User: Which surface does my binder cover on its target, a hemerythrin-like domain-containing protein from leotiomyceta?

Target: MVDGTEERLQAATYHNHFRHSWGQLYAACSNNKRPAGLSIRRFIMMGLDFCSQLGKHHSIEEQYLFPYLAQKMPQFHDEVELLQQHDNIHAGMSRLEDYLKECLSGTTELRLPEMKRIMDGFGEVLWTHLDDEERTLGADSMRKYWTLEEMDNLPF

Starting minibinder: MSESTRREIERVIRINDRMLAHFLKQRRKKLRKIIERGGEGGREEVIKLLKQTRKLFDDFIDFFFFILFQIIQQE

Here is the predicted structure of the unmutated complex.
């Protein structure tokens, strides 16, 4: 019936890449050991790329996707829980980004336990947010508000 | 390149194509509404729309390539 549901769930497809990227960074921090063959500089850039790309993903959602969905879905009308999660995640990402930039410039030494502490400051909110958004954009939720014709015109 | 990697790349391309097409269509609709309404503030509204559209388009492209590079690097 909902042909291409997996292909239409843009959020889940892109979210799995963020889960993977987070997992690589967090595993290194938890093991207090950079991945074999990865220089300090490249590891720092991997973390900065994660912050930059997650920020761009949220910008697209905040400025385009959520306002479009809000025309029919009350969950997106009043900056509900999803946008509060975005704010909390952005605050944590700012701290991580600032730390990694200091490490990249040589102002401070990269310390994986410190990076872990910073990541722990927002990791739970991030993972909860990814799940909550996927649930809110799931087929069961969407068909309550959109006709089959309208769903063919959705971006996901 | 493995078959699973090829399928994942094709999936991401299809999703991104649909999302980008929808985005541009909605931006064209917004532009048309501003033009049809007329009035003295229309020029400023068009400039604002174009600047926002450019920024979001750049973010779409950057994110698309980021995902593709992630898939290729995991092989």
């Amino acid at each position: 019936m909902v042909d291409g549901t997996e292909e239409r769930l843009q959020a889940a497809t892109y979210h799995n890449h963020f889960r993977h990227s987070w997992g690589q960074l967090y595993a290194a921090c938890s093991n207090n050991k950079r991945p074999a063959g990865l220089s300090i500089r490249r590891f720092i850039m991997m973390g900065l790329d994660f912050c930059s790309q997650l920020g761009k993903h949220h910008s697209i959602e905040e400025q385009y996707l959520f306002p479009y969905l809000a025309q029919k879905m009350p969950q997106f009308h009043d900056e509900v829980e999803l946008l509060q999660q975005h704010d909390n995640i952005h605050a944590g990402m700012s701290r991580l980004e600032d730390y990694l930039k200091e490490c990249l410039s040589g102002t401070t030494e990269l310390r994986l336990p410190e990076m872990k502490r910073i990541m722990d400051g927002f990791g739970e909110v991030l993972w909860t947010h990814l799940d909550d958004e996927e649930r809110t954009l799931g087929a069961d939720s969407m068909r309550k508000y959109w006709t089959l014709e309208e769903m063919d015109n959705l971006p996901f | 390149m493995s078959e699973s990697t090829r399928r994942e790349i094709e999936r991401v391309i299809r999703i991104n194509d649909r999302m980008l097409a929808h985005f541009l269509k909605q931006r064209r609709k917004k532009l048309r509404k501003i033009i049809e309404r007329g009035g003295e503030g229309g020029r400023e509204e068009v400039i604002k729309l174009l600047k926002q559209t450019r920024k979001l388009f750049d973010d779409f492209i950057d994110f698309f390539f980021f995902i593709l590079f992630q898939i290729i690097q995991q092989e």

Expert: It covers the target's helical stretches around Y14 and H17 and from Q53 to Y68, plus the tail around P155. Binder helix 1 reaches that tail and target Y64, while helix 2 lies across target H17, K56 and I60. All structures and binding outcomes here are computed, not measured. Each step mutates the best design so far, the incumbent.

User: How does F66→W affect recognition of the target?

Expert: Predicted recognition improves, making this the incumbent. On helix 2, phenylalanine rests against target Q53, whereas tryptophan also reaches F18 and S21. Its larger ring probably bridges the target helices better.

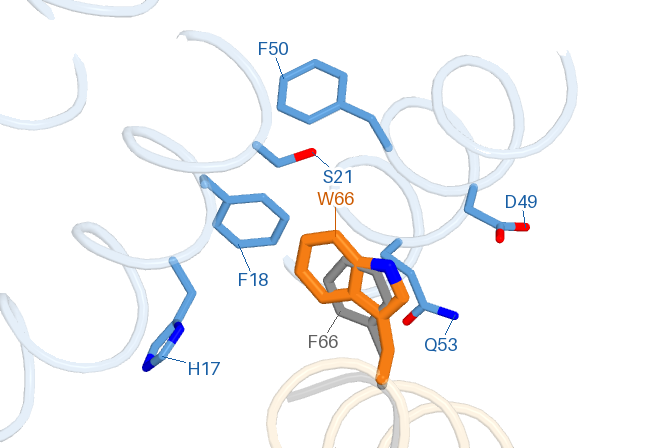
F66→W, with the old side chain gray, the new one orange, and target residues including F18, S21 and Q53 blue. Each close-up shows one of several predicted models, with close polar atoms joined by dashes; the discussion ignores those that don't recur across predictions.

User: Does H22→N/D59→L bind better or worse than the incumbent?

Expert: Worse, by prediction, so neither mutation stays. Binder residue 22 gives up target Y64, Y68 and P155 and hydrogen-bonds to the tail's backbone instead. Leucine 59 touches target K56 and I60 as aspartate does, but lacks a charge to complement the lysine. Either change could be responsible.

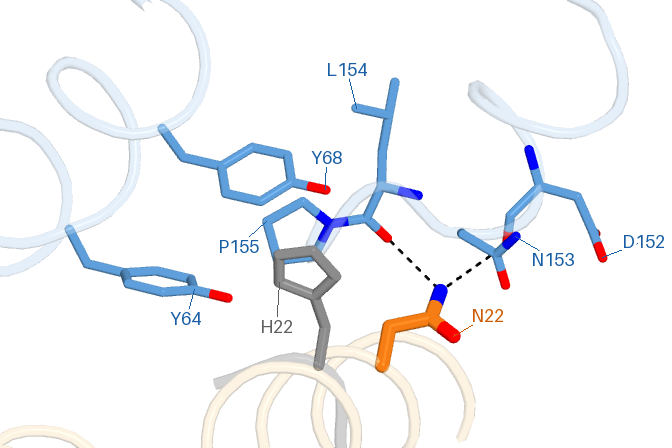
H22→N beside target Y64, Y68 and D152 through P155.

User: Will I15→V/M19→F/H22→Y engage the target more strongly?

Expert: Yes, modelled binding strengthens, and all three carry forward. On helix 1, valine 15 trades target T13 and Y14 for F156. Phenylalanine 19 leaves target P155 for I60, Y64 and F156, and tyrosine 22 adds F156 while losing a hydrogen bond to Y64. Together they may bury this hydrophobic patch better.

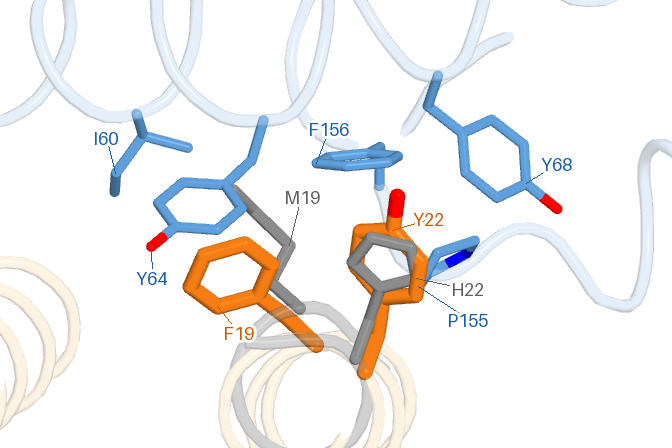
H22→Y and M19→F near target I60, Y64, Y68 and F156, with the old binder overlaid on the new pose.

User: Is F23→Y/L56→F/F60→M worth synthesizing for tighter binding?

Expert: No, it is predicted to bind far worse. Tyrosine 23 adds a hydrogen bond to target Y64, and phenylalanine 56 makes fuller contact than leucine. But residue 60 loses target Y64 and only grazes I60, and binder F19 and Y22 lose target F156, suggesting disturbed packing.

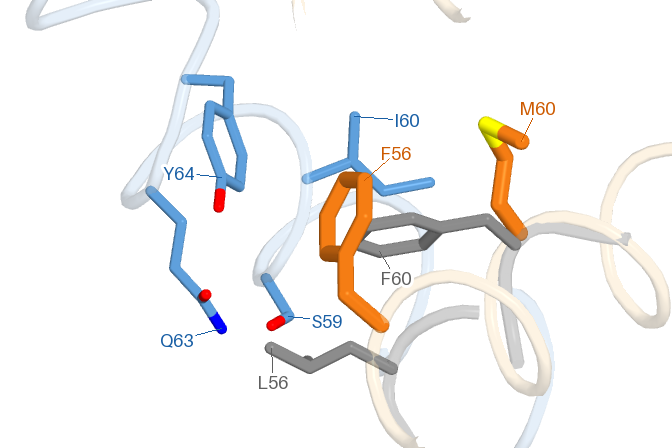
L56→F and F60→M beside target I60, Q63 and Y64.

User: Does it bind better with F19→L/Q70→I?

Expert: No, far worse in the prediction. Leucine 19 gains target P155 but loses I60 and F156, while residue 70 stays against H17. The binder shifts, perhaps for want of the aromatic ring at 19, though neither mutation is isolated.

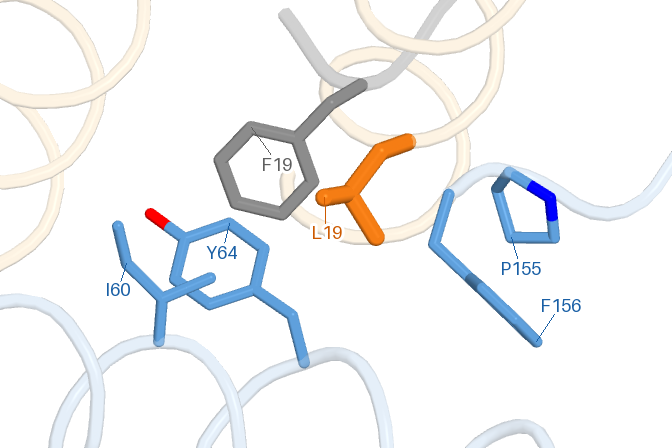
F19→L among target I60, Y64, P155 and F156.

User: Does F23→Y/D59→E/W66→F weaken the interaction?

Expert: Yes, the computed interaction weakens greatly. The original residues meet target Y64, K56 and the F18 patch, respectively. The variant cannot be placed reliably, so no new contacts are available to explain the loss.

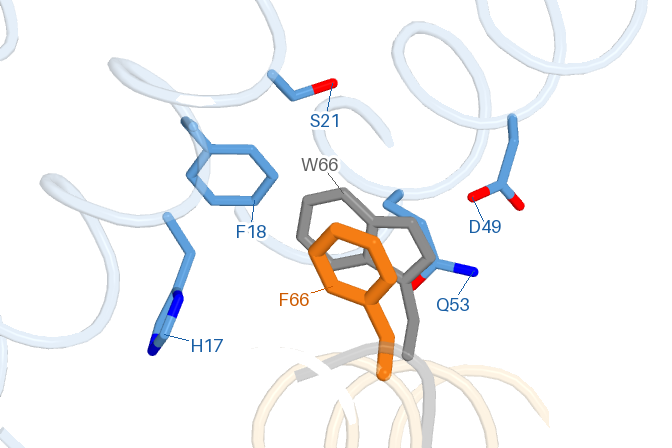
W66→F near target H17, F18 and Q53.

User: What does Q26→H/F63→I do to recognition?

Expert: It improves predicted recognition, giving a new incumbent. Histidine 26 keeps target Y64 and adds Y68, plausibly a good setting for a ring. Isoleucine 63 covers less than phenylalanine, but retains target K56 and H57, and its backbone hydrogen-bonds to Q53. The credit belongs to the pair.

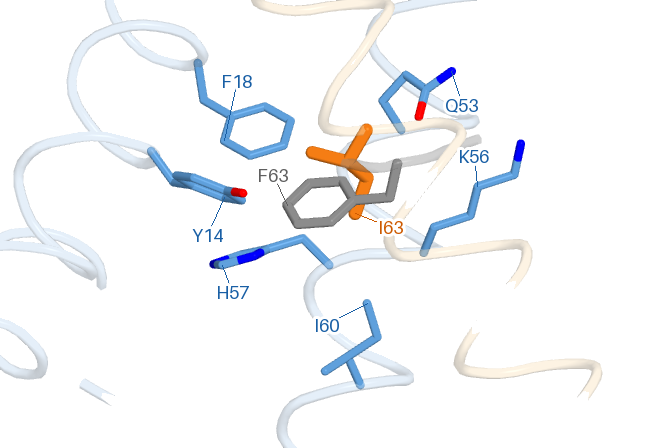
F63→I among target Y14, F18, Q53, K56, H57 and I60.

User: I'm considering ordering D59→E. Better or worse?

Expert: Neither; expected binding is about the same, so aspartate stays. Both acids lie against target K56 and I60, and glutamate's extra hydrogen bond to S59 brings no evident benefit.

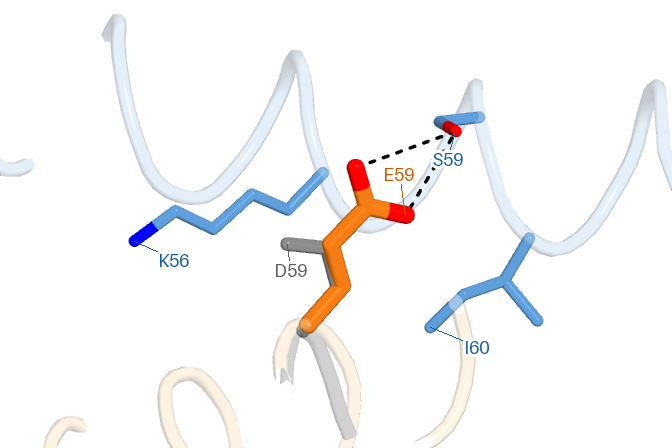
D59→E beside target K56, S59 and I60.

User: Will E8→Y/Q70→Y give a stronger grip?

Expert: No, a weaker one is predicted. Tyrosine 8 keeps target H17 and adds T13. Residue 70 goes from glancing contact to hydrogen bonds with target H20, S21 and Q24, but binder Q74 loses H20 and binder R11 loses its salt bridge to target E6. Those losses may outweigh the gains.

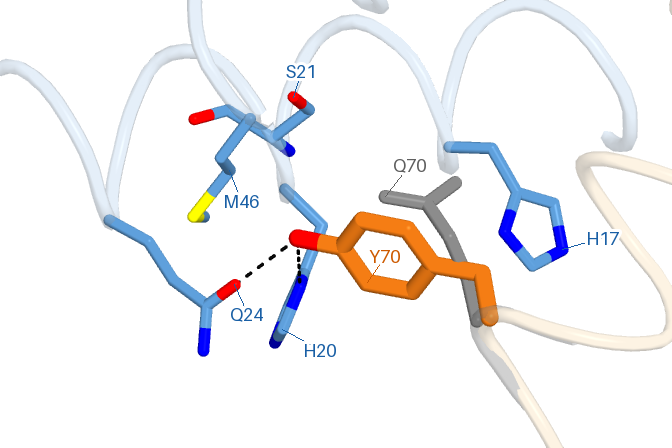
Q70→Y near target H17, H20, S21 and Q24.

User: Is Y22→N/F60→Q worth making for tighter binding?

Expert: Likely yes; predicted binding improves, and this becomes the incumbent. Residue 22 stays against the target's tail, its backbone partner for hydrogen bonding switching from D152 to L154. Glutamine 60 exchanges packing against target I60 for a hydrogen bond to Y14. Binder H26 also gains hydrogen bonds to target Y64, Y68 and N153, perhaps given room by the smaller asparagine.

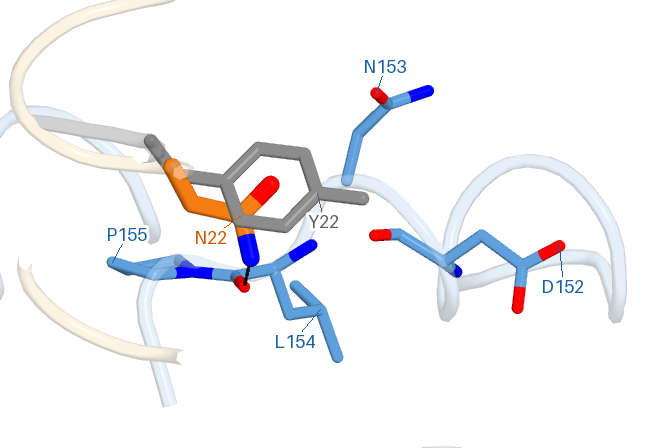
Y22→N against target D152 through P155.

User: Is binding better with R18→N?

Expert: No, it is modelled as about the same, and arginine stays. Asparagine removes a positive charge near target R8 and bonds to the L154 backbone, but sacrifices packing against R8 and F156. These effects may cancel.

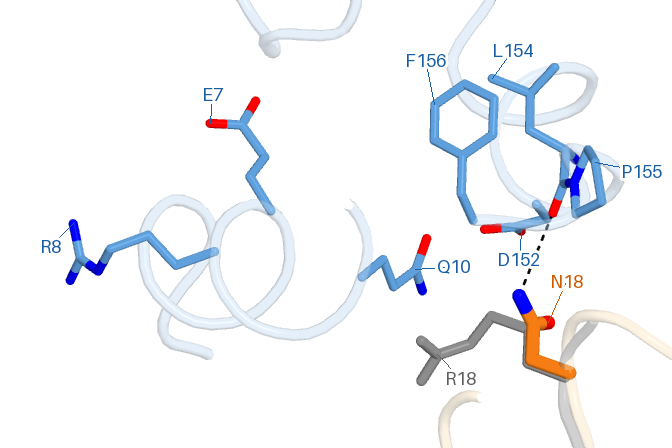
R18→N near target R8, L154 and F156.

User: Does Q52→R/F64→A/Q74→E loosen the interaction?

Expert: No, the predicted interaction is essentially unaffected, and the incumbent stands. Binder residue 52 loses its hydrogen bond to target Q63, residue 64 only brushes Y14 either way, and glutamate 74 keeps H20 while adding a bond to Q24.

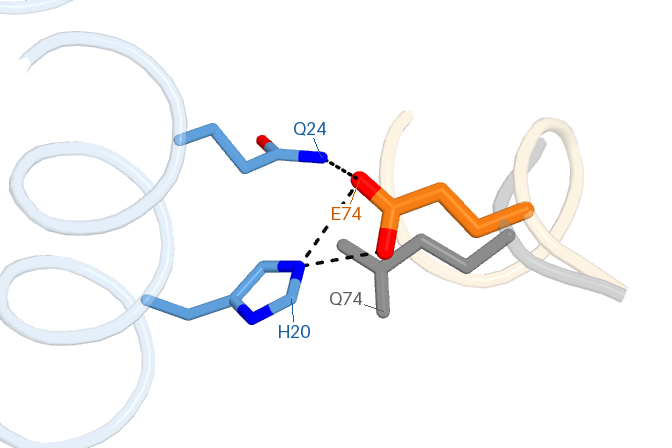
Q74→E beside target H20 and Q24.

User: How does recognition respond to N22→L/F23→W/Q52→Y?

Expert: It suffers badly in the prediction. The original residues hold the target's tail, Y64 and Q63, respectively. Leucine's side chain cannot hydrogen-bond as asparagine's does, but without a trustworthy arrangement for the variant, the cause remains uncertain.

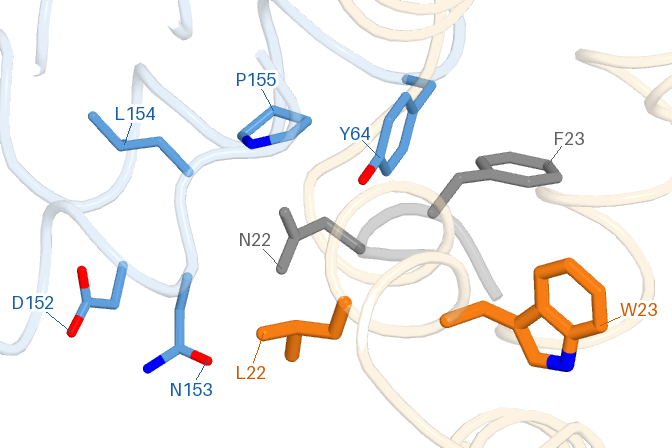
N22→L and F23→W near target Y64 and D152 through P155, with the variant overlaid on the earlier pose.

User: Would K55→S/Q74→N bind better or worse?

Expert: About the same, as computed, so neither is kept. Lysine 55 only skims target S59, leaving little to lose when serine makes no lasting contact. Asparagine 74 still hydrogen-bonds to target H20, trading packing there for a bond to Q24.

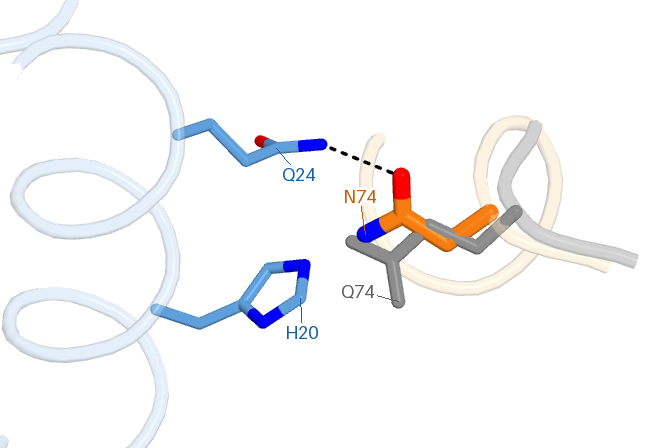
Q74→N beside target H20 and Q24.

User: Will K25→L strengthen engagement?

Expert: No, predicted strength is similar, and lysine stays. Its hydrogen bond to target N153 seems dispensable, since leucine finds no stable contact to replace it.

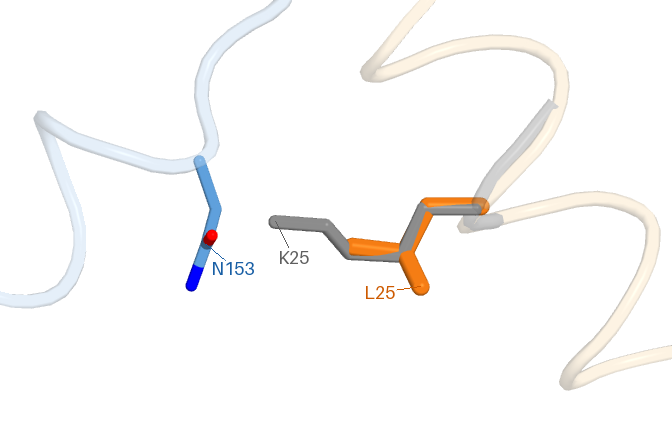
K25→L near target N153.

User: Is D59→G/I67→V/Q74→S worth synthesizing?

Expert: No, expect far worse binding. These helix 2 positions all lose their hold: 59 on target K56 and I60, 67 on Y14 and H17, and 74 on H20. The binder also shifts. Trimming several side chains may remove too much support, and glycine may destabilize the helix.

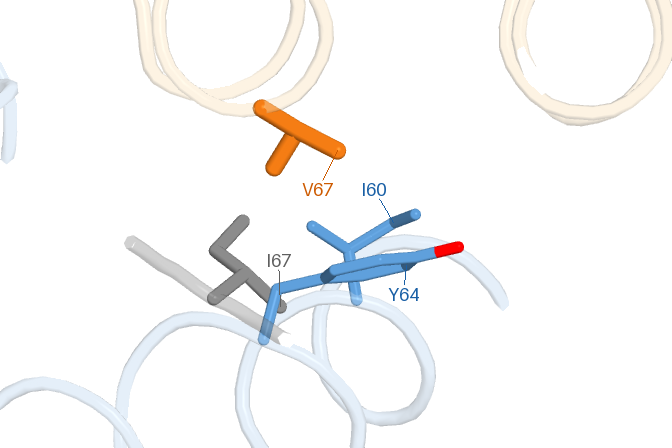
I67→V with target I60 and Y64, the old binder overlaid on the new pose.

User: Does D59→Q/I67→V bind better?

Expert: No, predicted binding is about the same, so the incumbent remains. Glutamine 59 preserves contact with target K56 and I60 and adds a bond to S59, while valine 67 keeps Y14 and H17. Valine is tolerated here, which suggests the previous step's loss involves its other mutations.

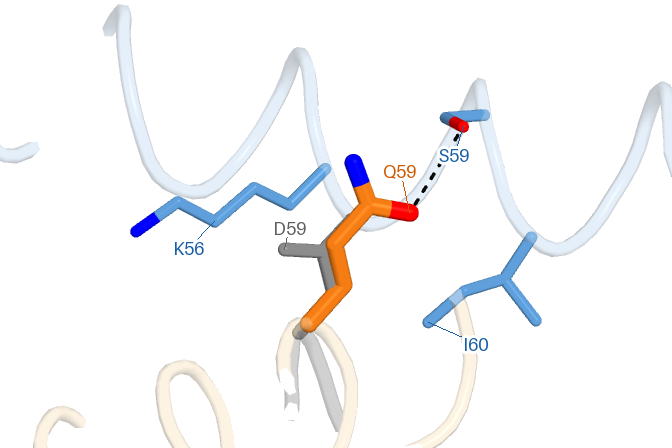
D59→Q beside target K56, S59 and I60.

User: Which design is best overall, and what does this target want?

Expert: The best carries I15→V/M19→F/H22→N/Q26→H/F60→Q/F63→I/F66→W. It is predicted to bind far better than the start, with a confidently modelled interface.

Final sequence: MSESTRREIERVIRVNDRFLANFLKHRRKKLRKIIERGGEGGREEVIKLLKQTRKLFDDQIDIFFWILFQIIQQE

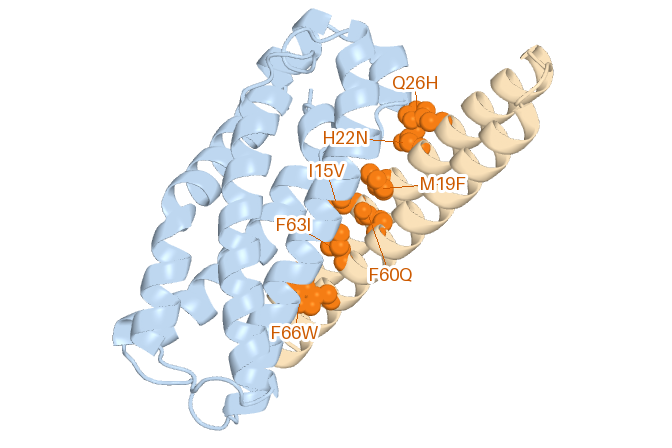
The final complex, with the target pale blue, the binder pale orange and mutated side chains as orange spheres.

On binder helix 1, the predictions favor compact hydrophobic V15 against target Y14, aromatic F19 and F23 around target Y64, and hydrogen-bonding N22 and H26 toward the target's tail and nearby tyrosines. On helix 2, they favor a large ring at 66 spanning target F18, S21 and Q53, polar Q60 toward target Y14, and aliphatic residues at 63 and 67 beside that same tyrosine. Only tryptophan 66 shows its benefit alone; the other gains come in groups.

Binder D62 pairs with target K56, though no step tests it. Binder positions 18, 25 and 55 look tolerant, and 59 and 74 accept similar polar residues. The predictions disfavor the combinations that replace binder F19 or F23, put leucine at 59 or tyrosines at 8 and 70, or trim 59, 67 and 74 together. An added hydrogen bond alone is no assurance of better predicted binding.